Researcher: A loop tyrosine, ringed by antibody residues, stands out at this site on a bacterial glutaredoxin.

The target sequence is: MPLIKIYTWNYCPYCVRAKRFFEEKGWTYEEVNLDGKDDEMQKLIEKTHHRTVPQIFIGEVFIGGYTDMMEKERSGELAKIVENQ

The starting antibody Fv is: VH: EVQLVQSGAEVKKPGASVKVSCKASGYTFTDYPMHWVRQAPGQGLEWIGGIIPKNGDTKYRQKFQGRVTMTADTSTSTVYMELSSLRSEDTAVYYCARWVLETDEDGTLVWDPVWGQGTLVTVSS VL: DVQVTQSPSSLSASVGDRVTITCRSSQSLYYYDGIDMLSWYLHKPGKAPQLLIYEASNRASGVPDRFSGSGSGTDFTLTISSLQPEDFATYYCMQQYGPPYTFGQGTKVEIK

A model of the two together, with the target as the first chain:
């Protein structure tokens, strides 16, 4: 099982839904909460070009946010990304 | 059924404090932030702040910083908002709210906010 | 902080009229993947706010088809296609991009 990392804010409903999705799958994940960590958020934005949370990584693969992840789940691509790690 | 039930109306004098409660039921209390919003007479809706019940973390709108304190009691699934140094401008109806995404019957993700019934706080000399 | 500004502040209209209310944000409310984090609420005296539209254009459960939302980025519109007597209320846009959350100043709709 590859490392799942999710970047979040405290007041982020999509972050809550993403974490619930991992928990329902039985997938462990590392949460990096960025509230009050503007420098770390800026570095993440420069890396991914996404300005909001959640930002989800499965191993080294950037998934995107919750909606991006769910598109990959519906297509079966998410399972392949997990298996190819 | 998800419900947020608030404490009753309060009448206070300027300089006093008020503590409004919001009891949650029908969902896992610690999973979601609780928000507080007020409306003064003739004014619009105004977000005051929020609390993360799981760990007690809070965020307040800057104008309330130093006068507002939000706490959560996970054993009773209750959030409290205390506003101190009351002024006449603090006369308002105060609401608690849970703003969440849930799945509908078809599995579609929808916003499903729940609001408390409101608590009138009157500040008068 | 993100500010949202509504126009008009109030209006009077007759039953059956088409009503439009606009909301402008001081910054883009666009999330990646096509989501705009703007909601529309209806508020009547003595009642809790009622969600009408979320994510700019999605009608909340139980909200009549006459209510629709449109727009993206910084400019948003709520439309009531045929005003009904029960639509007398104050309408608020709200940005839900992030805290501090902010509401528009409200638009009071009065039925003639």
């Amino acid at each position: 099982m590859p490392l799942i990392k999710i970047y979040t804010w405290n007041y982020c409903p999509y972050c809550v839904r993403a974490k619930r999705f991992f928990e329902e799958k039985g997938w462990t994940y590392e949460e990096v909460n960025l509230d009050g960590k503007d420098d770390e958020m800026q570095k993440l934005i420069e890396k991914t070009h996404h300005r909001t949370v959640p930002q989800i990584f499965i191993g080294e693969v950037f998934i995107g946010g919750y909606t991006d992840m769910m598109e990959k789940e519906r297509s079966g691509e998410l399972a392949k990304i997990v298996e190819n790690q | 059924e998800v419900q947020l039930v608030q404490s009753g109306a309060e009448v206070k004098k300027p300089g006093a404090s008020v503590k409004v409660s919001c009891k949650a039921s029908g969902y896992t209390f610690t999973d979601y932030p609780m928000h507080w919003v007020r409306q003064a007479p003739g004014q619009g809706l105004e977000w005051i702040g929020g609390i993360i019940p799981k760990n007690g973390d809070t965020k307040y709108r800057q104008k309330f910083q130093g006068r507002v304190t939000m706490t959560a009691d996970t054993s009773t699934s209750t959030v409290y908002m205390e506003l101190s140094s009351l002024r006449s401008e603090d006369t308002a109806v105060y609401y608690c709210a849970r703003w969440v995404l849930e799945t509908d019957e078809d599995g579609t993700l929808v916003w499903d906010p729940v609001w408390g019934q409101g608590t009138l706080v009157t500040v008068s000399s | 902080d993100v500010q949202v500004t509504q126009s008009p502040s109030s209006l009077s209209a007759s039953v059956g009229d088409r009503v439009t209310i606009t909301c402008r944000s001081s910054q883009s409310l666009y999330y990646y993947d096509g989501i705009d984090m703007l909601s529309w609420y209806l508020h009547k005296p003595g009642k809790a706010p009622q969600l009408l539209i979320y994510e700019a254009s999605n009608r909340a459960s139980g909200v009549p088809d006459r209510f629709s939302g449109s727009g993206s980025g910084t400019d948003f519109t709520l439309t009531i296609s045929s005003l009904q007597p029960e639509d007398f209320a104050t309408y608020y846009c709200m940005q839900q991009y992030g805290p501090p959350y902010t509401f528009g100043q409200g638009t009071k709709v009065e039925i003639k």

How do they meet?

Modeller: Every structure and binding effect here is predicted by computation, and none is measured. HC and LC mark the antibody's heavy and light chains, each numbered sequentially, and residues without a chain label are the target's. That tyrosine, Tyr11, sits mainly against CDR-H1 and CDR-H2. CDR-H3 covers the helix carrying Pro13, Tyr14, Arg17 and Arg20, while CDR-L1 reaches Tyr14, Thr52, Gly65 and Thr67. Each variant is compared with the parent sequence, the best design so far.

Researcher: What happens with HC valine 110 to threonine, LC tyrosine 30 to leucine and LC isoleucine 35 to lysine?

Modeller: Predicted affinity falls sharply, and no reliable pose emerges. Of the original residues, only LC Ile35 steadily touches the target, lying against Tyr14. Putting a charge into that nonpolar contact is a plausible cause, though it is not isolated.

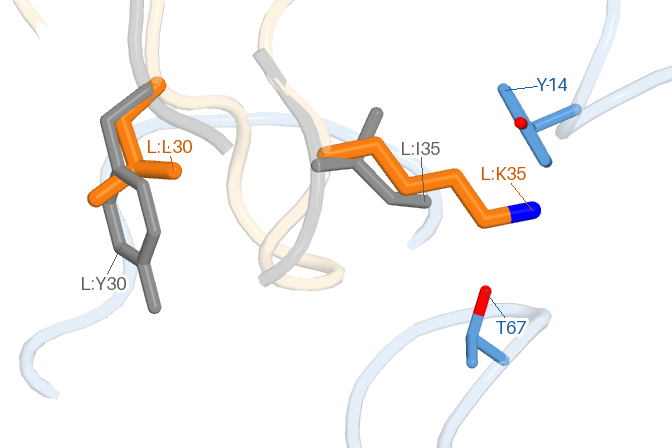
LC isoleucine 35 to lysine and tyrosine 30 to leucine are laid onto the parent's pose near Tyr14 and Thr67, with old side chains gray, new ones orange and target residues blue. Here and below, any dashes link polar atoms that lie close in one sampled model; the text follows the consensus of the predictions, so the two can differ.

Researcher: And HC leucine 101 to isoleucine with HC leucine 109 to glycine?

Modeller: This scores far below the parent sequence and cannot be placed confidently. In CDR-H3, HC Leu101 covers Pro13, Tyr14 and Arg17, and HC Leu109 meets Arg17 and Tyr66. Glycine removes a side chain and isoleucine branches closer to the backbone, so either could spoil the fit.

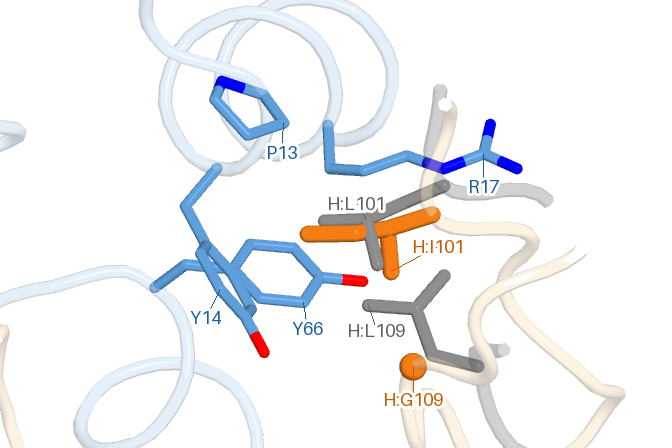
HC leucine 101 to isoleucine and leucine 109 to glycine appear with Pro13, Tyr14, Arg17 and Tyr66.

Researcher: What about HC isoleucine 52 to glutamine, HC threonine 58 to isoleucine and LC tyrosine 32 to leucine?

Modeller: That is a predicted loss, with a changed pose. In CDR-H2, HC Ile52 rests against Asn10 and Tyr11, whereas glutamine only grazes Asn10 and Asn33. HC position 58 loses its faint touch on Tyr11, and LC position 32 moves from Gly65 to Tyr14. Looser packing around Tyr11 may contribute.

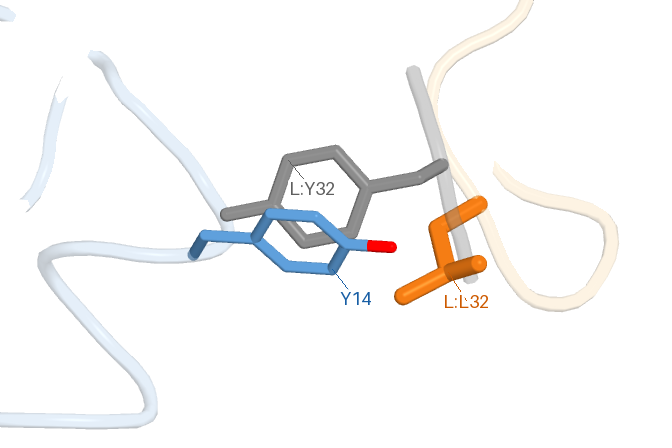
LC tyrosine 32 to leucine is shown by Tyr14, with the old binder laid onto the new pose.

Researcher: How does HC aspartate 31 to glutamine fare with HC leucine 101 to isoleucine?

Modeller: Predicted affinity falls steeply, leaving no trustworthy pose. HC Asp31, in CDR-H1, only brushes Val16 and Arg20. Suspicion therefore rests on HC position 101, where the helix may need leucine's particular shape.

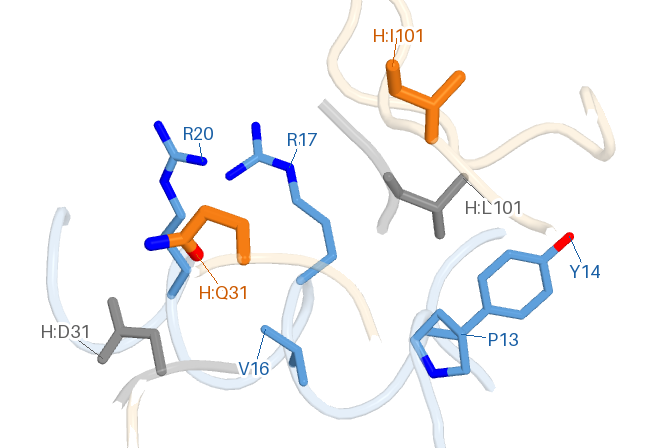
HC leucine 101 to isoleucine and aspartate 31 to glutamine appear with Pro13, Tyr14, Val16, Arg17 and Arg20.

Researcher: What of HC aspartate 31 to tryptophan and LC tyrosine 32 to glutamine?

Modeller: Predicted affinity rises, and this becomes the parent sequence. HC Trp31 lays its broad ring against Arg20. LC Gln32 trades packing at Gly65 for hydrogen bonds to Thr52 and the Val53 backbone, and HC Glu102 gains a salt bridge to Arg17. Either replacement could be responsible.

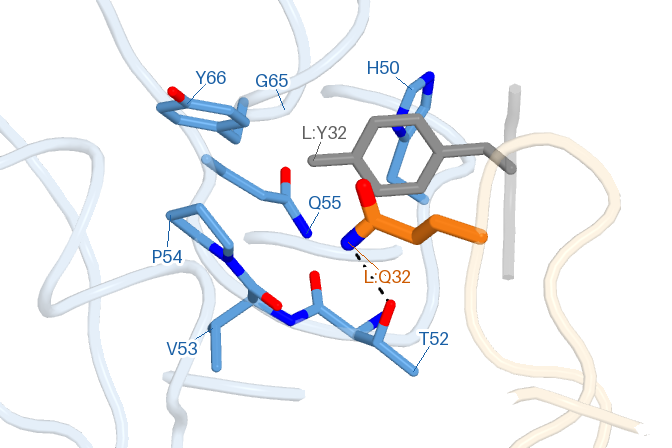
LC tyrosine 32 to glutamine is shown among His50, Thr52, Val53 and Gly65.

Researcher: And HC tryptophan 31 back to aspartate, with HC tryptophan 99 to phenylalanine?

Modeller: It scores above the parent sequence, and both replacements carry forward. HC Asp31 again only skims Val16 and Arg20, and either ring at HC position 99 hardly reaches Pro13. LC Met37 gains packing on Tyr14 while LC Tyr101 loses it on Tyr11. These contacts do not clearly explain the gain.

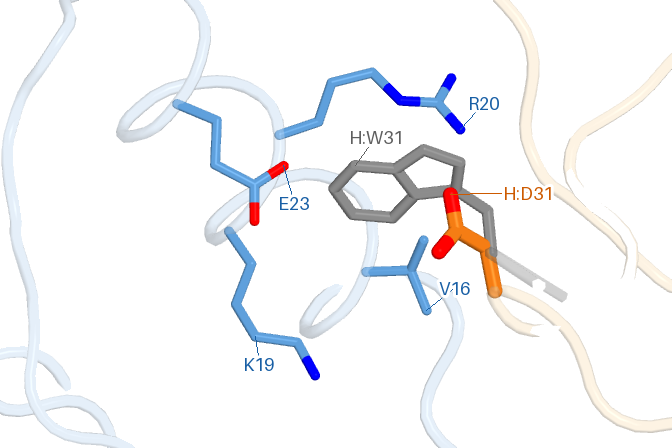
HC tryptophan 31 to aspartate appears near Val16, Lys19, Arg20 and Glu23.

Researcher: What follows from HC leucine 101 to tryptophan and LC tyrosine 31 to serine?

Modeller: A large predicted loss, without a dependable pose. Tryptophan may be too bulky for leucine's place on the helix. LC Tyr31 also packs against Thr52 and hydrogen-bonds to it and the Val53 backbone, an arrangement that little serine is unlikely to reproduce.

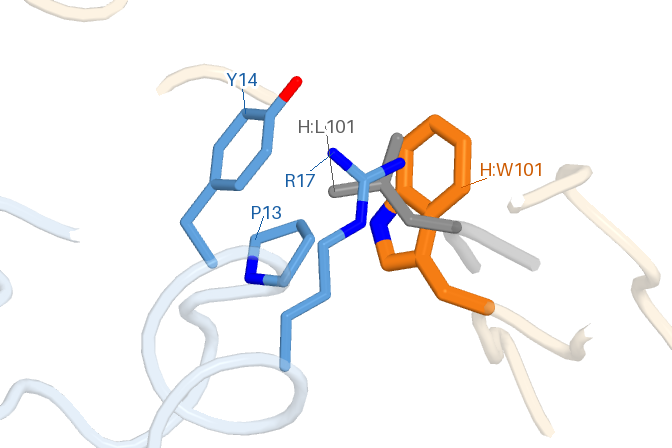
HC leucine 101 to tryptophan is shown with Pro13, Tyr14 and Arg17.

Researcher: How about HC tyrosine 32 to aspartate, HC glycine 50 to valine and HC leucine 109 to isoleucine?

Modeller: The variant scores far below the parent sequence. HC Asp32 turns a hydrogen bond with Arg20 into a salt bridge but gives up Val16. HC Ile109 keeps Tyr66 and loses Tyr14 and Arg17. HC Val50 presses on Tyr11 where glycine offers a backbone hydrogen bond, and HC His35 and HC Ile51 lose their holds on Tyr11. The added side chain may crowd that pocket.

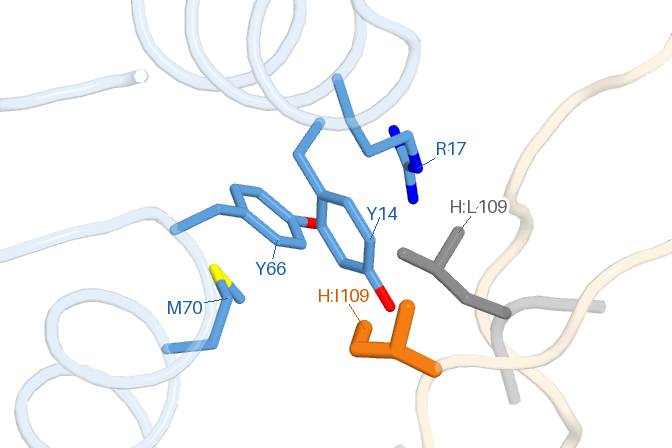
HC leucine 109 to isoleucine appears with Tyr14, Arg17, Tyr66 and Met70.

Researcher: And HC leucine 109 to asparagine with LC tyrosine 97 to leucine?

Modeller: Predicted affinity is about level, so the parent sequence stays. HC Asn109 exchanges leucine's packing for a hydrogen bond to Tyr14, and LC Leu97, in CDR-L3, lets go of Thr52. HC Thr103 gains a hydrogen bond to Tyr66, while HC Glu102 loses its bridge to Arg17. The new polar contacts may offset the losses.

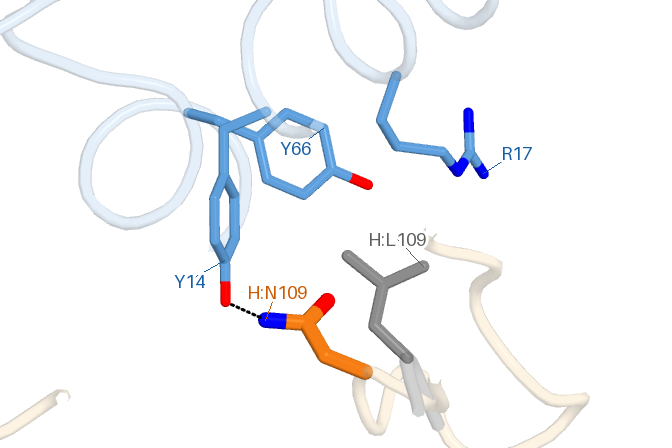
HC leucine 109 to asparagine is shown beside Tyr14, Arg17 and Tyr66.

Researcher: What about HC leucine 101 to phenylalanine and LC tyrosine 31 to proline?

Modeller: Predicted affinity falls a long way, and the pose is unresolved. A rigid ring may not fit leucine's place against Pro13, Tyr14 and Arg17. Proline also removes the tyrosine at Thr52 and could distort CDR-L1, so the causes cannot be separated.

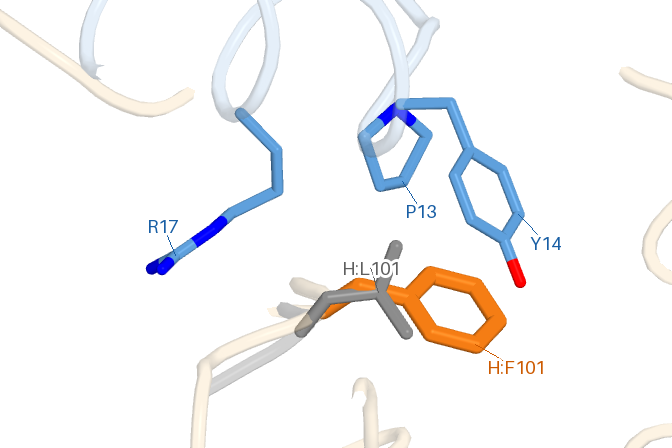
HC leucine 101 to phenylalanine is laid onto the parent's pose by Pro13, Tyr14 and Arg17.

Researcher: What comes of HC aspartate 31 to glutamate, HC isoleucine 52 to valine and HC leucine 109 to phenylalanine?

Modeller: A predicted loss. The longer HC Glu31 reaches Val16 and forms a salt bridge with Arg20, and HC Val52 retains Asn10 and Tyr11. HC Phe109 keeps Tyr14 and Tyr66 but drops Arg17. That, or valine's smaller surface, may outweigh the added charge pair.

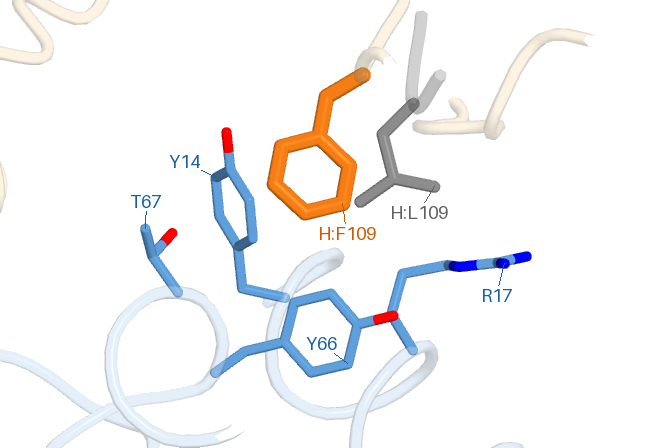
HC leucine 109 to phenylalanine appears among Tyr14, Arg17, Tyr66 and Thr67.

Researcher: And HC glutamate 102 to proline with LC aspartate 33 to arginine?

Modeller: This scores far below the parent sequence. LC Arg33 replaces a like-charge approach to Asp68 with salt bridges to Asp68 and Glu71. However, HC Pro102 forfeits the bridges to Arg17 and Arg20, and neighbouring HC Leu101 comes off the helix. Proline probably reshapes CDR-H3, masking any benefit from arginine.

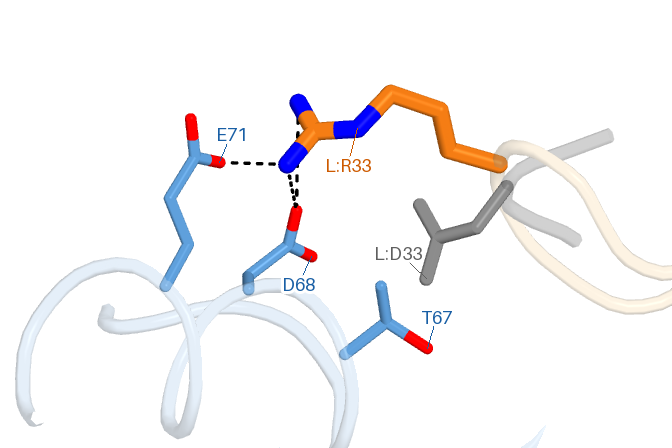
LC aspartate 33 to arginine is shown with Thr67, Asp68 and Glu71.

Researcher: How about HC isoleucine 52 to phenylalanine, HC valine 100 to alanine and LC glutamine 32 back to tyrosine?

Modeller: A predicted gain, and all three enter the parent sequence. Where glutamine bonds to Thr52, LC Tyr32 both packs against and hydrogen-bonds to His50, Asp68 and the Gly65 backbone, a role suited to a ring with a polar tip. HC Phe52 keeps Asn10 but leaves Tyr11, while HC Asn55 and HC Asp57 gain hydrogen bonds to that loop. HC position 100 has no steady contact before or after. No single replacement can take the credit.

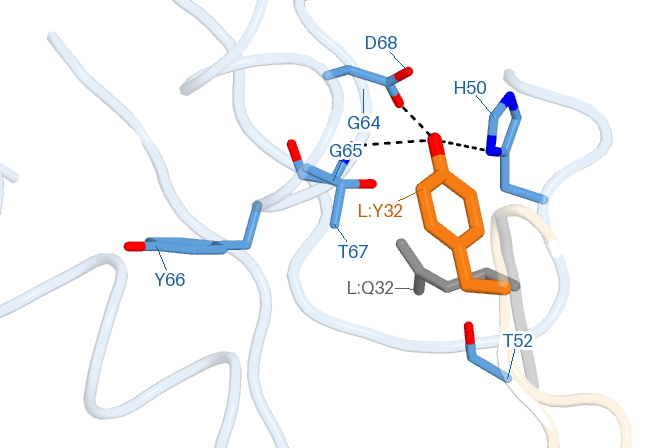
LC glutamine 32 to tyrosine appears among His50, Thr52, Gly65 and Asp68.

Researcher: What happens with HC threonine 103 to glycine and LC tyrosine 32 to phenylalanine?

Modeller: Predicted affinity falls sharply. LC Phe32 still lies against His50 and Gly65, but tyrosine's hydrogen bonds there and to Asp68 disappear, as do those from LC Tyr31 to Thr52 and Val53. HC position 103 grazes Arg17 either way. The hydroxyl probably matters, although glycine could also loosen CDR-H3.

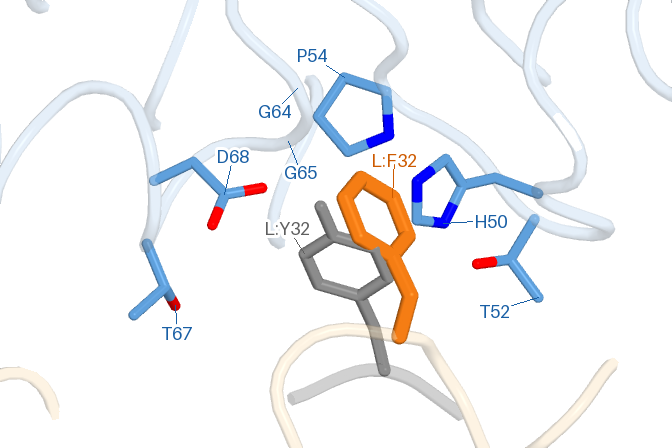
LC tyrosine 32 to phenylalanine is shown with His50, Thr52, Gly64, Gly65 and Asp68.

Researcher: And LC isoleucine 35 to leucine with LC glutamate 55 to arginine?

Modeller: It scores below the parent sequence. LC Arg55, in CDR-L2, preserves a hydrogen bond to Tyr14, but LC Leu35 loses isoleucine's packing on that ring, and LC Tyr32 loses its bond to His50. Either the altered branching or the reversed charge could be to blame.

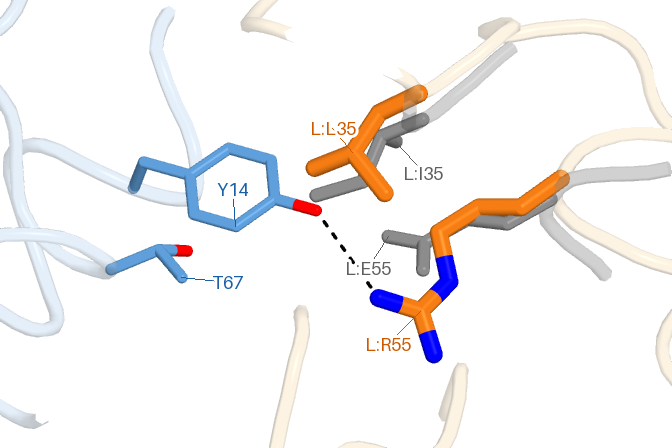
LC glutamate 55 to arginine and isoleucine 35 to leucine appear near Tyr14 and Thr67.

Researcher: What of HC lysine 59 to threonine and HC phenylalanine 99 to valine?

Modeller: Predicted affinity is essentially unchanged, and neither is kept. HC Lys59 lies along Tyr11 and pairs with Asp35, whereas the shorter threonine just brushes Tyr11. HC Val99 loses a faint touch on Pro13. LC Tyr101 gains packing on Tyr11, but CDR-H2 sheds hydrogen bonds, so the contacts do not readily explain the tie.

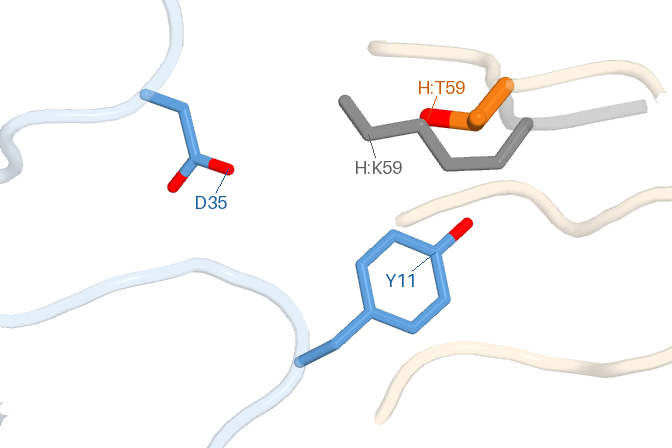
HC lysine 59 to threonine is shown with Tyr11 and Asp35.

Researcher: Which design is best overall?

Modeller: It is this one: VH: EVQLVQSGAEVKKPGASVKVSCKASGYTFTDYPMHWVRQAPGQGLEWIGGIFPKNGDTKYRQKFQGRVTMTADTSTSTVYMELSSLRSEDTAVYYCARFALETDEDGTLVWDPVWGQGTLVTVSS VL: DVQVTQSPSSLSASVGDRVTITCRSSQSLYYYDGIDMLSWYLHKPGKAPQLLIYEASNRASGVPDRFSGSGSGTDFTLTISSLQPEDFATYYCMQQYGPPYTFGQGTKVEIK

It scores far above the start, with a confidently predicted interface. Its net replacements are HC isoleucine 52 to phenylalanine, HC tryptophan 99 to phenylalanine and HC valine 100 to alanine.

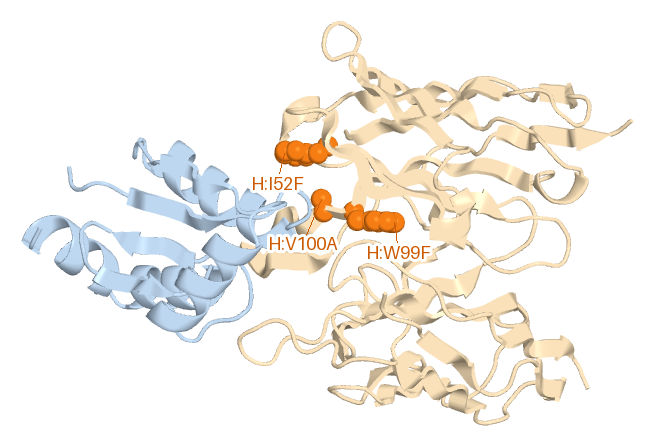
The final complex shows the target in pale blue and the binder in pale orange, with side chains that differ from the start as orange spheres.

Researcher: What does this target want from a binder?

Modeller: Since the replacements come in groups, each preference is an inference. The predictions favor an uncrowded Tyr11 pocket, lined by HC Pro33 and HC His35, with backbone hydrogen bonds from HC Gly50 and HC Ile51, and HC Phe52 beside Asn10. On the helix, they favor leucine's shape at HC position 101 and acidic HC Glu102 facing Arg17 and Arg20. Tyr14 suits the nonpolar LC Ile35 and HC Leu109, though a hydrogen-bonding asparagine appears tolerable in place of the latter. Tyrosines at LC positions 31 and 32 supply both packing and hydrogen bonds around His50, Thr52, Gly65 and Asp68.

The predictions disfavor isoleucine or aromatic rings at HC position 101, proline at HC position 102, added bulk at HC position 50 and phenylalanine at LC position 32. They also argue against accepting a new salt bridge at the price of packing on the helix.